Client: A lone tryptophan sits on a helix at the site I want to bind. The target is a DUF2007 domain-containing protein from Bacteroidota: MHHKLLYIAATPIEADLIASFLESQSIRTTLEHYQMASVLPVGGDLSIKILVHEAQWERAFELLKTYVQQEKEDN

My starting nanobody is: QLQLVESGGGLVQAGGSMRLSCAASGFSDIVFIGWHRQAPGKQRELVAKIGRGIAIYDDSVKGRFTISRDNTKNTVYLQMNSLKVEDTAVYYCAARILGRDGGPQYWGQGTQVTVSS

Backbone model:
Amino acid sequence: MHHKLLYIAATPIEADLIASFLESQSIRTTLEHYQMASVLPVGGDLSIKILVHEAQWERAFELLKTYVQQEKEDN
Amino acid sequence: QLQLVESGGGLVQAGGSMRLSCAASGFSDIVFIGWHRQAPGKQRELVAKIGRGIAIYDDSVKGRFTISRDNTKNTVYLQMNSLKVEDTAVYYCAARILGRDGGPQYWGQGTQVTVSS
């Protein structure tokens, strides 16, 4: 089956944050261009593509949307 | 409807400080928001960005610049200390939004920061 693009990260730290969250929710992620972004960030915004299998894509998107919209609390 | 508006730029002496603000209106799904800069004759480069409590800085500004976000006002700030002439650039606010196509990145109009020796 096919993998679909979920999110484009500009840095390895950003990609790791998003992927780690999704993996914690049992969503398997694939990161394209991760190694290049960590070695040659030419031009600033080197894109790291976070891909998810199409069967999990809608769930992954909703999980990430909720994650992004939650307010941070110190406790 | 979706708008990023920078403010706070201007002229400052080397060694000085300046604070930039970016007001984001109409956005609900910002994943990361922050600043890029473009100096004359150079490509636009990341300065700092913040998302989910994590701040990411370019090595050239670490220890001198601090990014912060006020989610109640949907505003991001860049505190720039120990400014150098090489920090002279147009500073652009940028936000990456969650979307079904990998999420678009939005840009502000830019604010000029000039550091004089």

How do they meet?

Consultant: All structures and binding outcomes here are computed predictions, not measurements. Numbering runs sequentially along each chain, without an antibody scheme. The binder's CDR3 loop lies against the target's W57, its helical neighbor F61, and the strand carrying Y7 and I8. CDR1 and CDR2 cover the target helices around L17 and V68, and binder K49 forms a salt bridge with target E14. This design is our initial baseline.

Client: What does R96->V in CDR3 do?

Consultant: Predicted binding is reduced. The arginine rests against target Y7 and I8, which a short, branched valine may struggle to reach. The variant has no reliable pose, so its contacts are unknown.

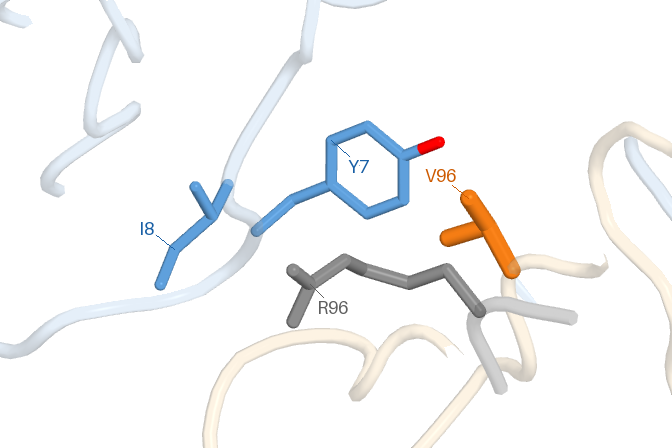
R96->V beside target Y7 and I8, with the old side chain gray, the new one orange and target residues blue. Throughout, dashed lines are the polar contacts of just the one model drawn; a bond that most other predictions lack is treated as absent in the text.

Client: And L98->D, in the same loop?

Consultant: It is predicted to destabilize the complex greatly. The leucine nestles among target F61, L64 and K65. The variant cannot be placed with confidence, but burying a carboxylate in that largely nonpolar patch would probably be costly.

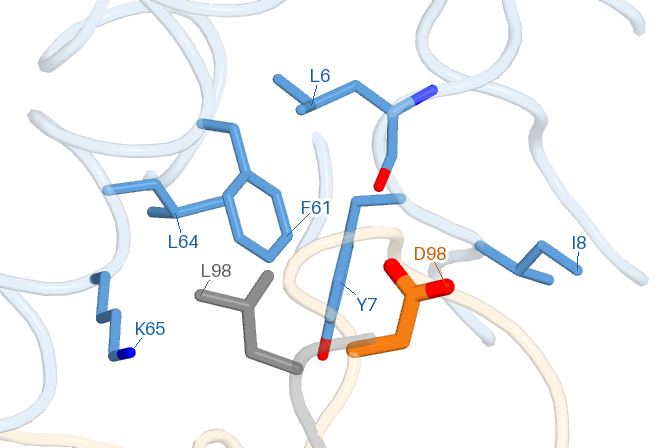
L98->D among target Y7, F61, L64 and K65.

Client: What about reversing a charge with R96->E?

Consultant: That is a far poorer predicted binder, with no dependable pose. Glutamate may replace arginine's packing on target Y7 and I8 badly in this design, though the contacts don't establish that charge is the cause.

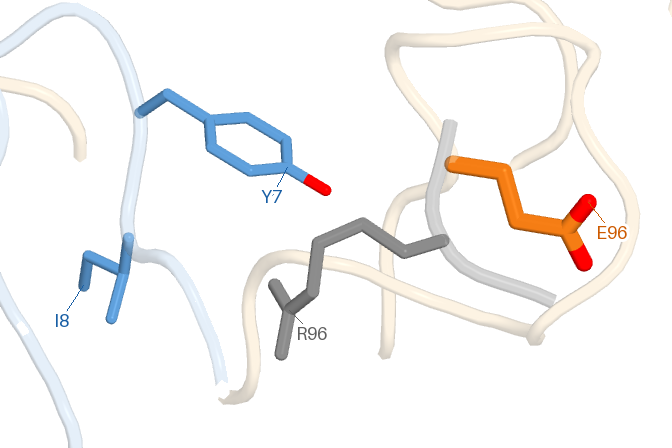
R96->E next to target Y7 and I8.

Client: And the small, neutral R96->A?

Consultant: It comes out behind in the prediction. Its placement is uncertain, but a methyl group presumably leaves most of the contact with target Y7 and I8 unfilled.

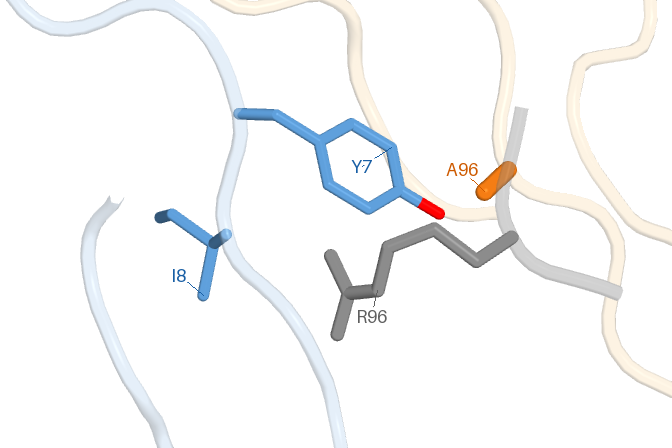
R96->A with target Y7 and I8.

Client: In CDR1, how does F32->V fare?

Consultant: It is expected to be a weaker binder. The phenylalanine ring lies against target E14 and L17. No clear pose emerges for valine, which likely cannot reproduce that broad, flat contact.

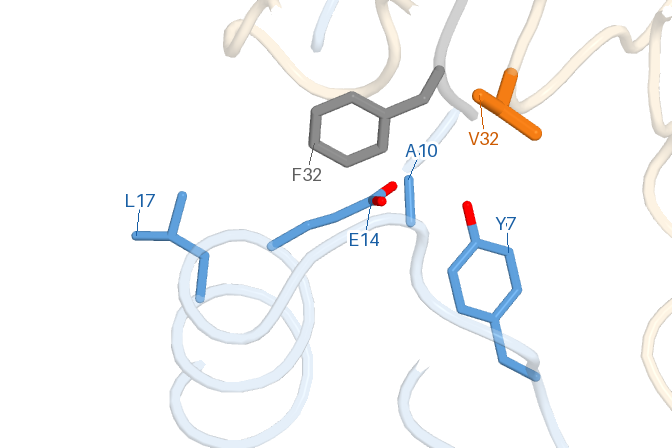
F32->V near target Y7, A10, E14 and L17.

Client: Suppose the ring stays, with F32->Y?

Consultant: Predicted binding is sharply reduced, and the pose is unresolved. Tyrosine adds only a hydroxyl, so I infer that the space by target E14 and L17 has little room for an extra polar group.

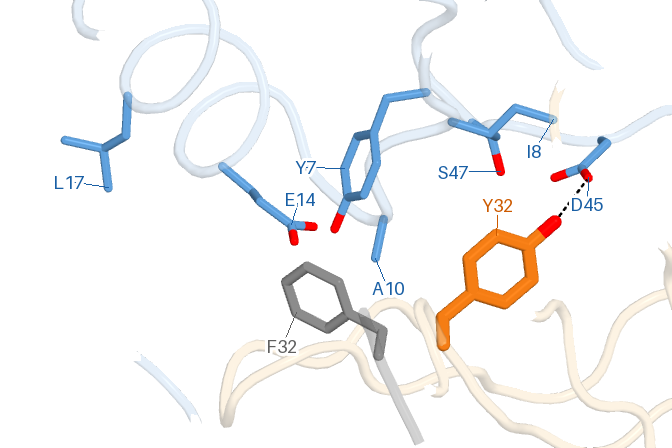
F32->Y near target Y7, A10, E14 and L17.

Client: What does a positive charge do there, F32->K?

Consultant: The variant falls far behind in the prediction. Lysine could in principle pair with target E14, but no trustworthy pose supports that. A flexible, charged chain seems a poor substitute for the ring against target L17.

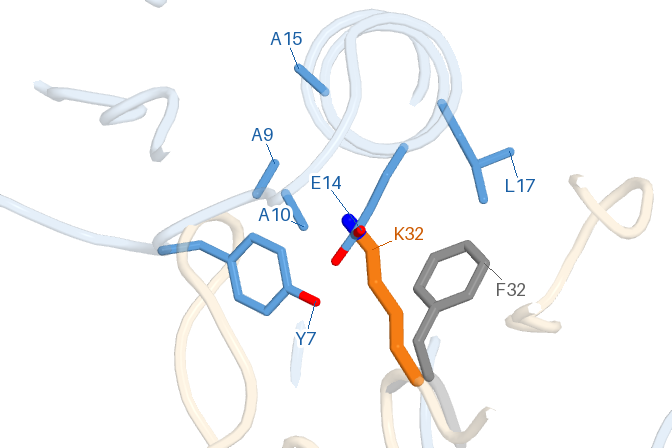
F32->K with target Y7, E14 and L17.

Client: What about I30->F in CDR1, together with R100->E and G102->F in CDR3?

Consultant: The combination is predicted to destabilize the complex severely. In the baseline, binder I30 only grazes target V68. Binder R100 lies on target W57 and F61 and pairs with E58, while binder G102 makes a backbone-to-backbone hydrogen bond with target I8. The new glutamate might repel target E58, but with three edits and no reliable pose, none can be singled out.

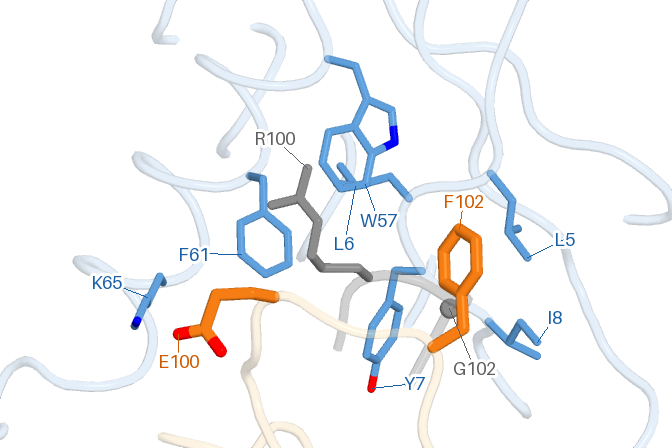
G102->F and R100->E near target I8, W57 and F61.

Client: And R52->D in CDR2, with R100->F and G102->L?

Consultant: That is expected to be a much weaker binder. Binder R52 contacts target L17, Y67 and V68 and hydrogen-bonds to the backbone of Y67, V68 and Q70. Aspartate cannot donate such bonds, and phenylalanine cannot keep the salt bridge to target E58. The new arrangement is uncertain, and any of the edits may contribute.

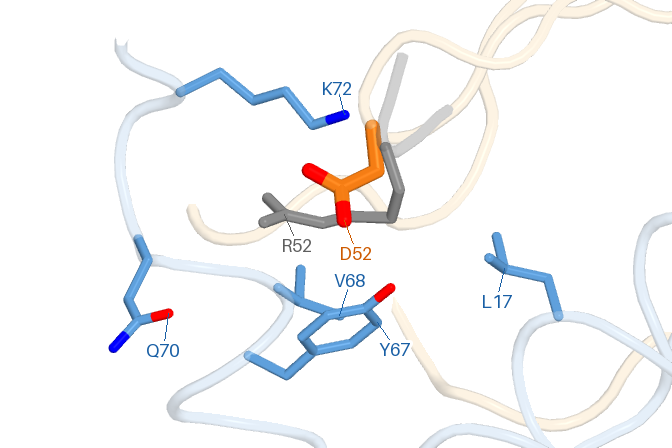
R52->D beside target L17, Y67, V68 and Q70.

Client: Back in CDR1, what of F32->N?

Consultant: It is a poorer predicted binder, without a settled pose. A small amide presumably loses the ring's packing on target E14 and L17. Along with valine, tyrosine and lysine, it suggests that both shape and nonpolar character matter here.

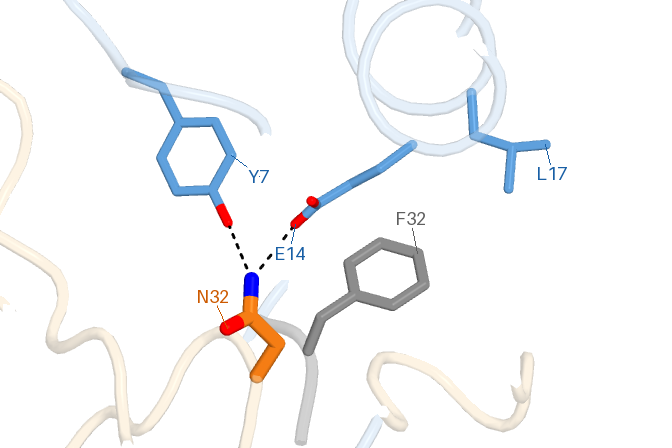
F32->N near target Y7, E14 and L17.

Client: How does R52->Y do by itself?

Consultant: Predicted binding is reduced, so the starting design remains the baseline. A rigid ring may fit less well than flexible arginine among target L17, Y67 and V68, although there is no firm pose to confirm it.

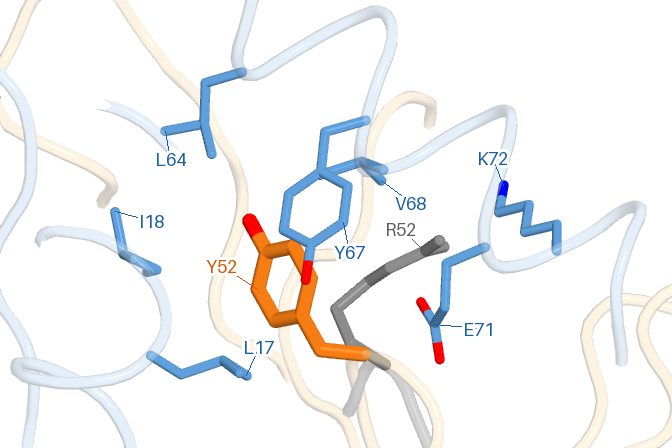
R52->Y among target L17, I18, Y67 and V68.

Client: And I54->V, also in CDR2?

Consultant: Predicted binding is essentially unchanged, and the edit is not kept. Valine touches target L17 as isoleucine does, so the extra carbon appears dispensable. Binder I56 gains contact with target E14, and binder R69 a salt bridge with target E71, without net benefit.

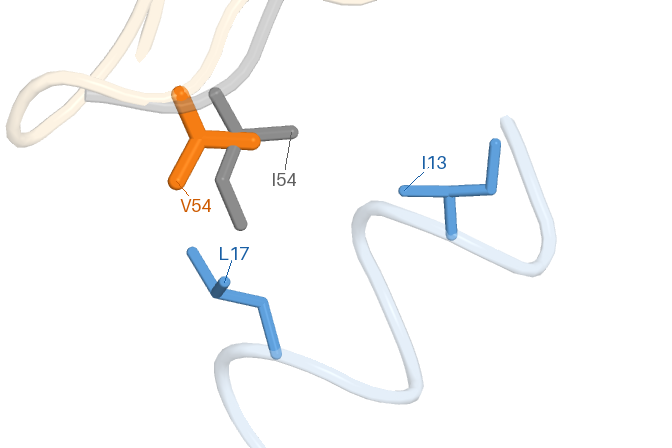
I54->V beside target I13 and L17.

Client: What happens with G99->T in CDR3?

Consultant: It is predicted to stabilize the complex, and this variant becomes the baseline. Threonine, like glycine, only brushes target L6 and F61. Elsewhere, binder R96 gains a hydrogen bond to the backbone of target I8, and binder N71 meets target N75. Threonine may restrict the loop to a useful shape, but that is an inference.

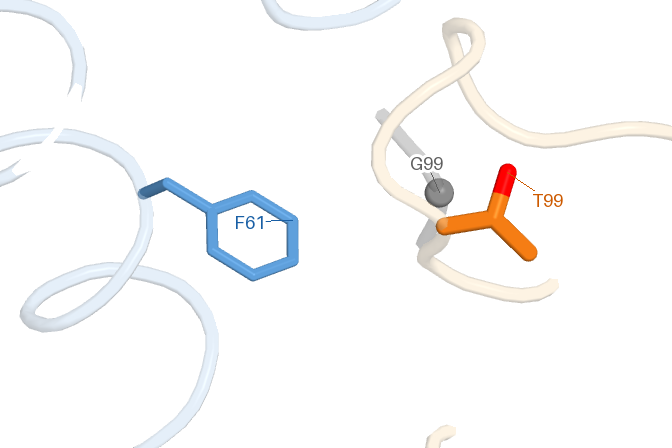
G99->T near target F61.

Client: How about S28->T and D29->F in CDR1, plus R52->L?

Consultant: Together they come out ahead in the prediction, and all three are carried forward. Binder position 28 loses a faint touch on target K72. Position 29 trades a hydrogen bond to target Q69 for packing against K65 and Q69. At binder position 52, the baseline's arginine bonds to the backbone of target Y67 and forms a salt bridge with E71, whereas leucine settles among target L17, I18, Y67 and V68.

Binder N71 also gains a hydrogen bond to the backbone of target K72, while binder F32 loses contact with target L17 and binder R100 loses a salt bridge with target E62. Added nonpolar packing plausibly outweighs the losses, but no edit can take individual credit.

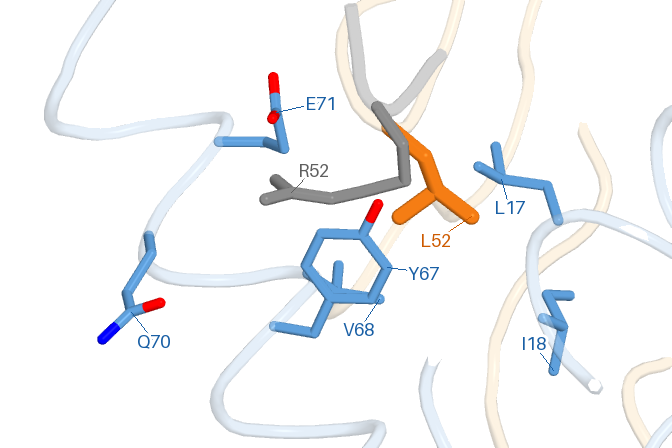
R52->L among target L17, I18, Y67, V68 and E71.

Client: What does P104->E do, late in CDR3?

Consultant: Predicted binding is improved, and the edit joins the baseline. Neither proline nor glutamate makes a lasting contact with the target, and binder I56 loses its contact with target I13. The contacts don't explain this gain.

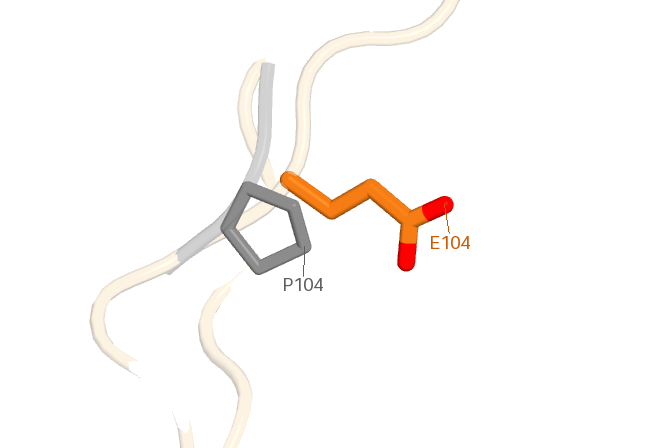
P104->E, with no target residue close enough to be drawn.

Client: And I30->T in CDR1?

Consultant: It comes out level in the prediction, so isoleucine stays. Both side chains merely skim target V68, which may be why the change in polarity matters little.

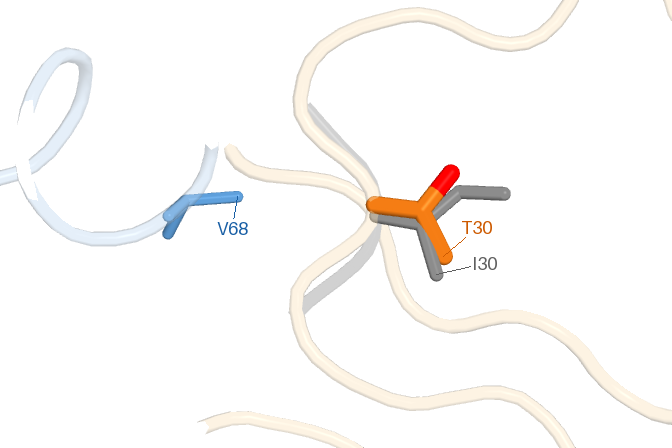
I30->T beside target V68.

Client: What about G102->K alone?

Consultant: It is expected to be a weaker binder, and glycine stays. Lysine retains the backbone bond with target I8 and adds packing on L5 and I8. Binder N71 shifts its packing from target K72 to N75, and binder R100 is no longer near the like-charged target K4. Those changes don't clearly explain the loss; perhaps glycine better suits the backbone shape here.

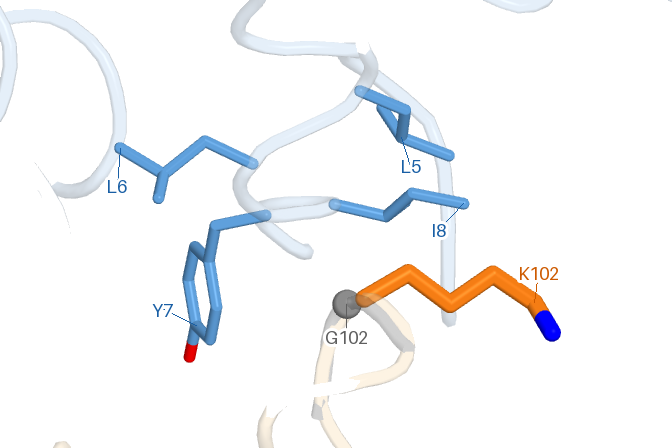
G102->K along target L5, L6, Y7 and I8.

Client: How does R96->D fare on this baseline?

Consultant: Predicted binding is about the same, and the edit is not adopted. Arginine's packing on target Y7 and its hydrogen bonds to Y7 and the I8 backbone disappear, and aspartate sits near the negative target E14. In possible compensation, binder I56 gains contact with E14 and binder R100 no longer lies close to target K4. Since valine, glutamate and alanine all set back the starting design, the need for arginine may depend on the surrounding sequence.

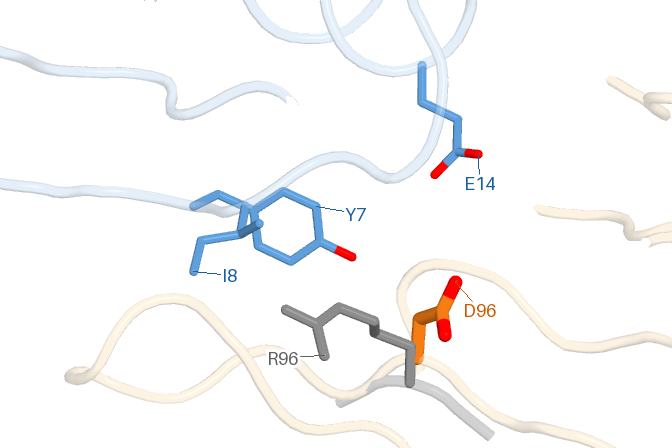
R96->D near target Y7, I8 and E14.

Client: And a larger side chain in CDR2, I54->Y?

Consultant: It is neither a better nor a poorer predicted binder, so the baseline holds. Tyrosine still rests on target L17, and binder I56 regains contact with target I13. Valine, isoleucine and tyrosine all seem adequate here.

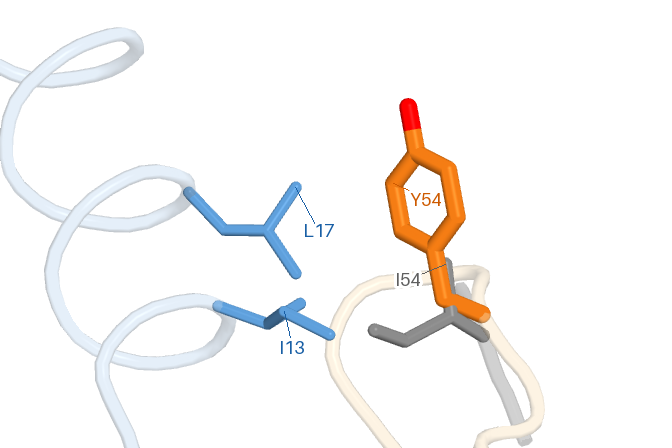
I54->Y beside target I13 and L17.

Client: Which design is best overall?

Consultant: The one carrying S28->T, D29->F, R52->L, G99->T and P104->E. It is a far better predicted binder than the start, with a confidently modelled interface: QLQLVESGGGLVQAGGSMRLSCAASGFTFIVFIGWHRQAPGKQRELVAKIGLGIAIYDDSVKGRFTISRDNTKNTVYLQMNSLKVEDTAVYYCAARILTRDGGEQYWGQGTQVTVSS

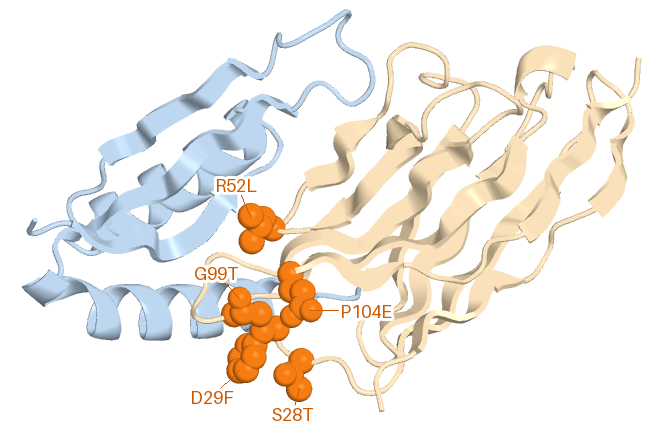
The final complex, with the target pale blue, the binder pale orange and side chains that differ from the start as orange spheres.

Client: So what does this target want from a binder?

Consultant: The predictions favor nonpolar side chains against its helices. The clearest cases are binder L98, against target Y7, F61, L64 and K65, and binder F32, against target E14. Binder L52 on target I18 and Y67, and binder F29 on target K65 and Q69, are favored as part of a group with T28.

Polar contacts surround that packing. Binder K49 and R100 pair with target E14 and E58 respectively, and R100 also covers W57 and F61, though neither is edited alone. Binder R96 and G102 hydrogen-bond to the target's strand at I8. Binder T99 and E104 are favored despite little or no direct contact, while positions 30 and 54 tolerate some variety.

The predictions argue against aspartate at binder position 98, smaller or more polar replacements for F32, tyrosine at 52 and lysine at 102. Arginine remains the safest choice at 96.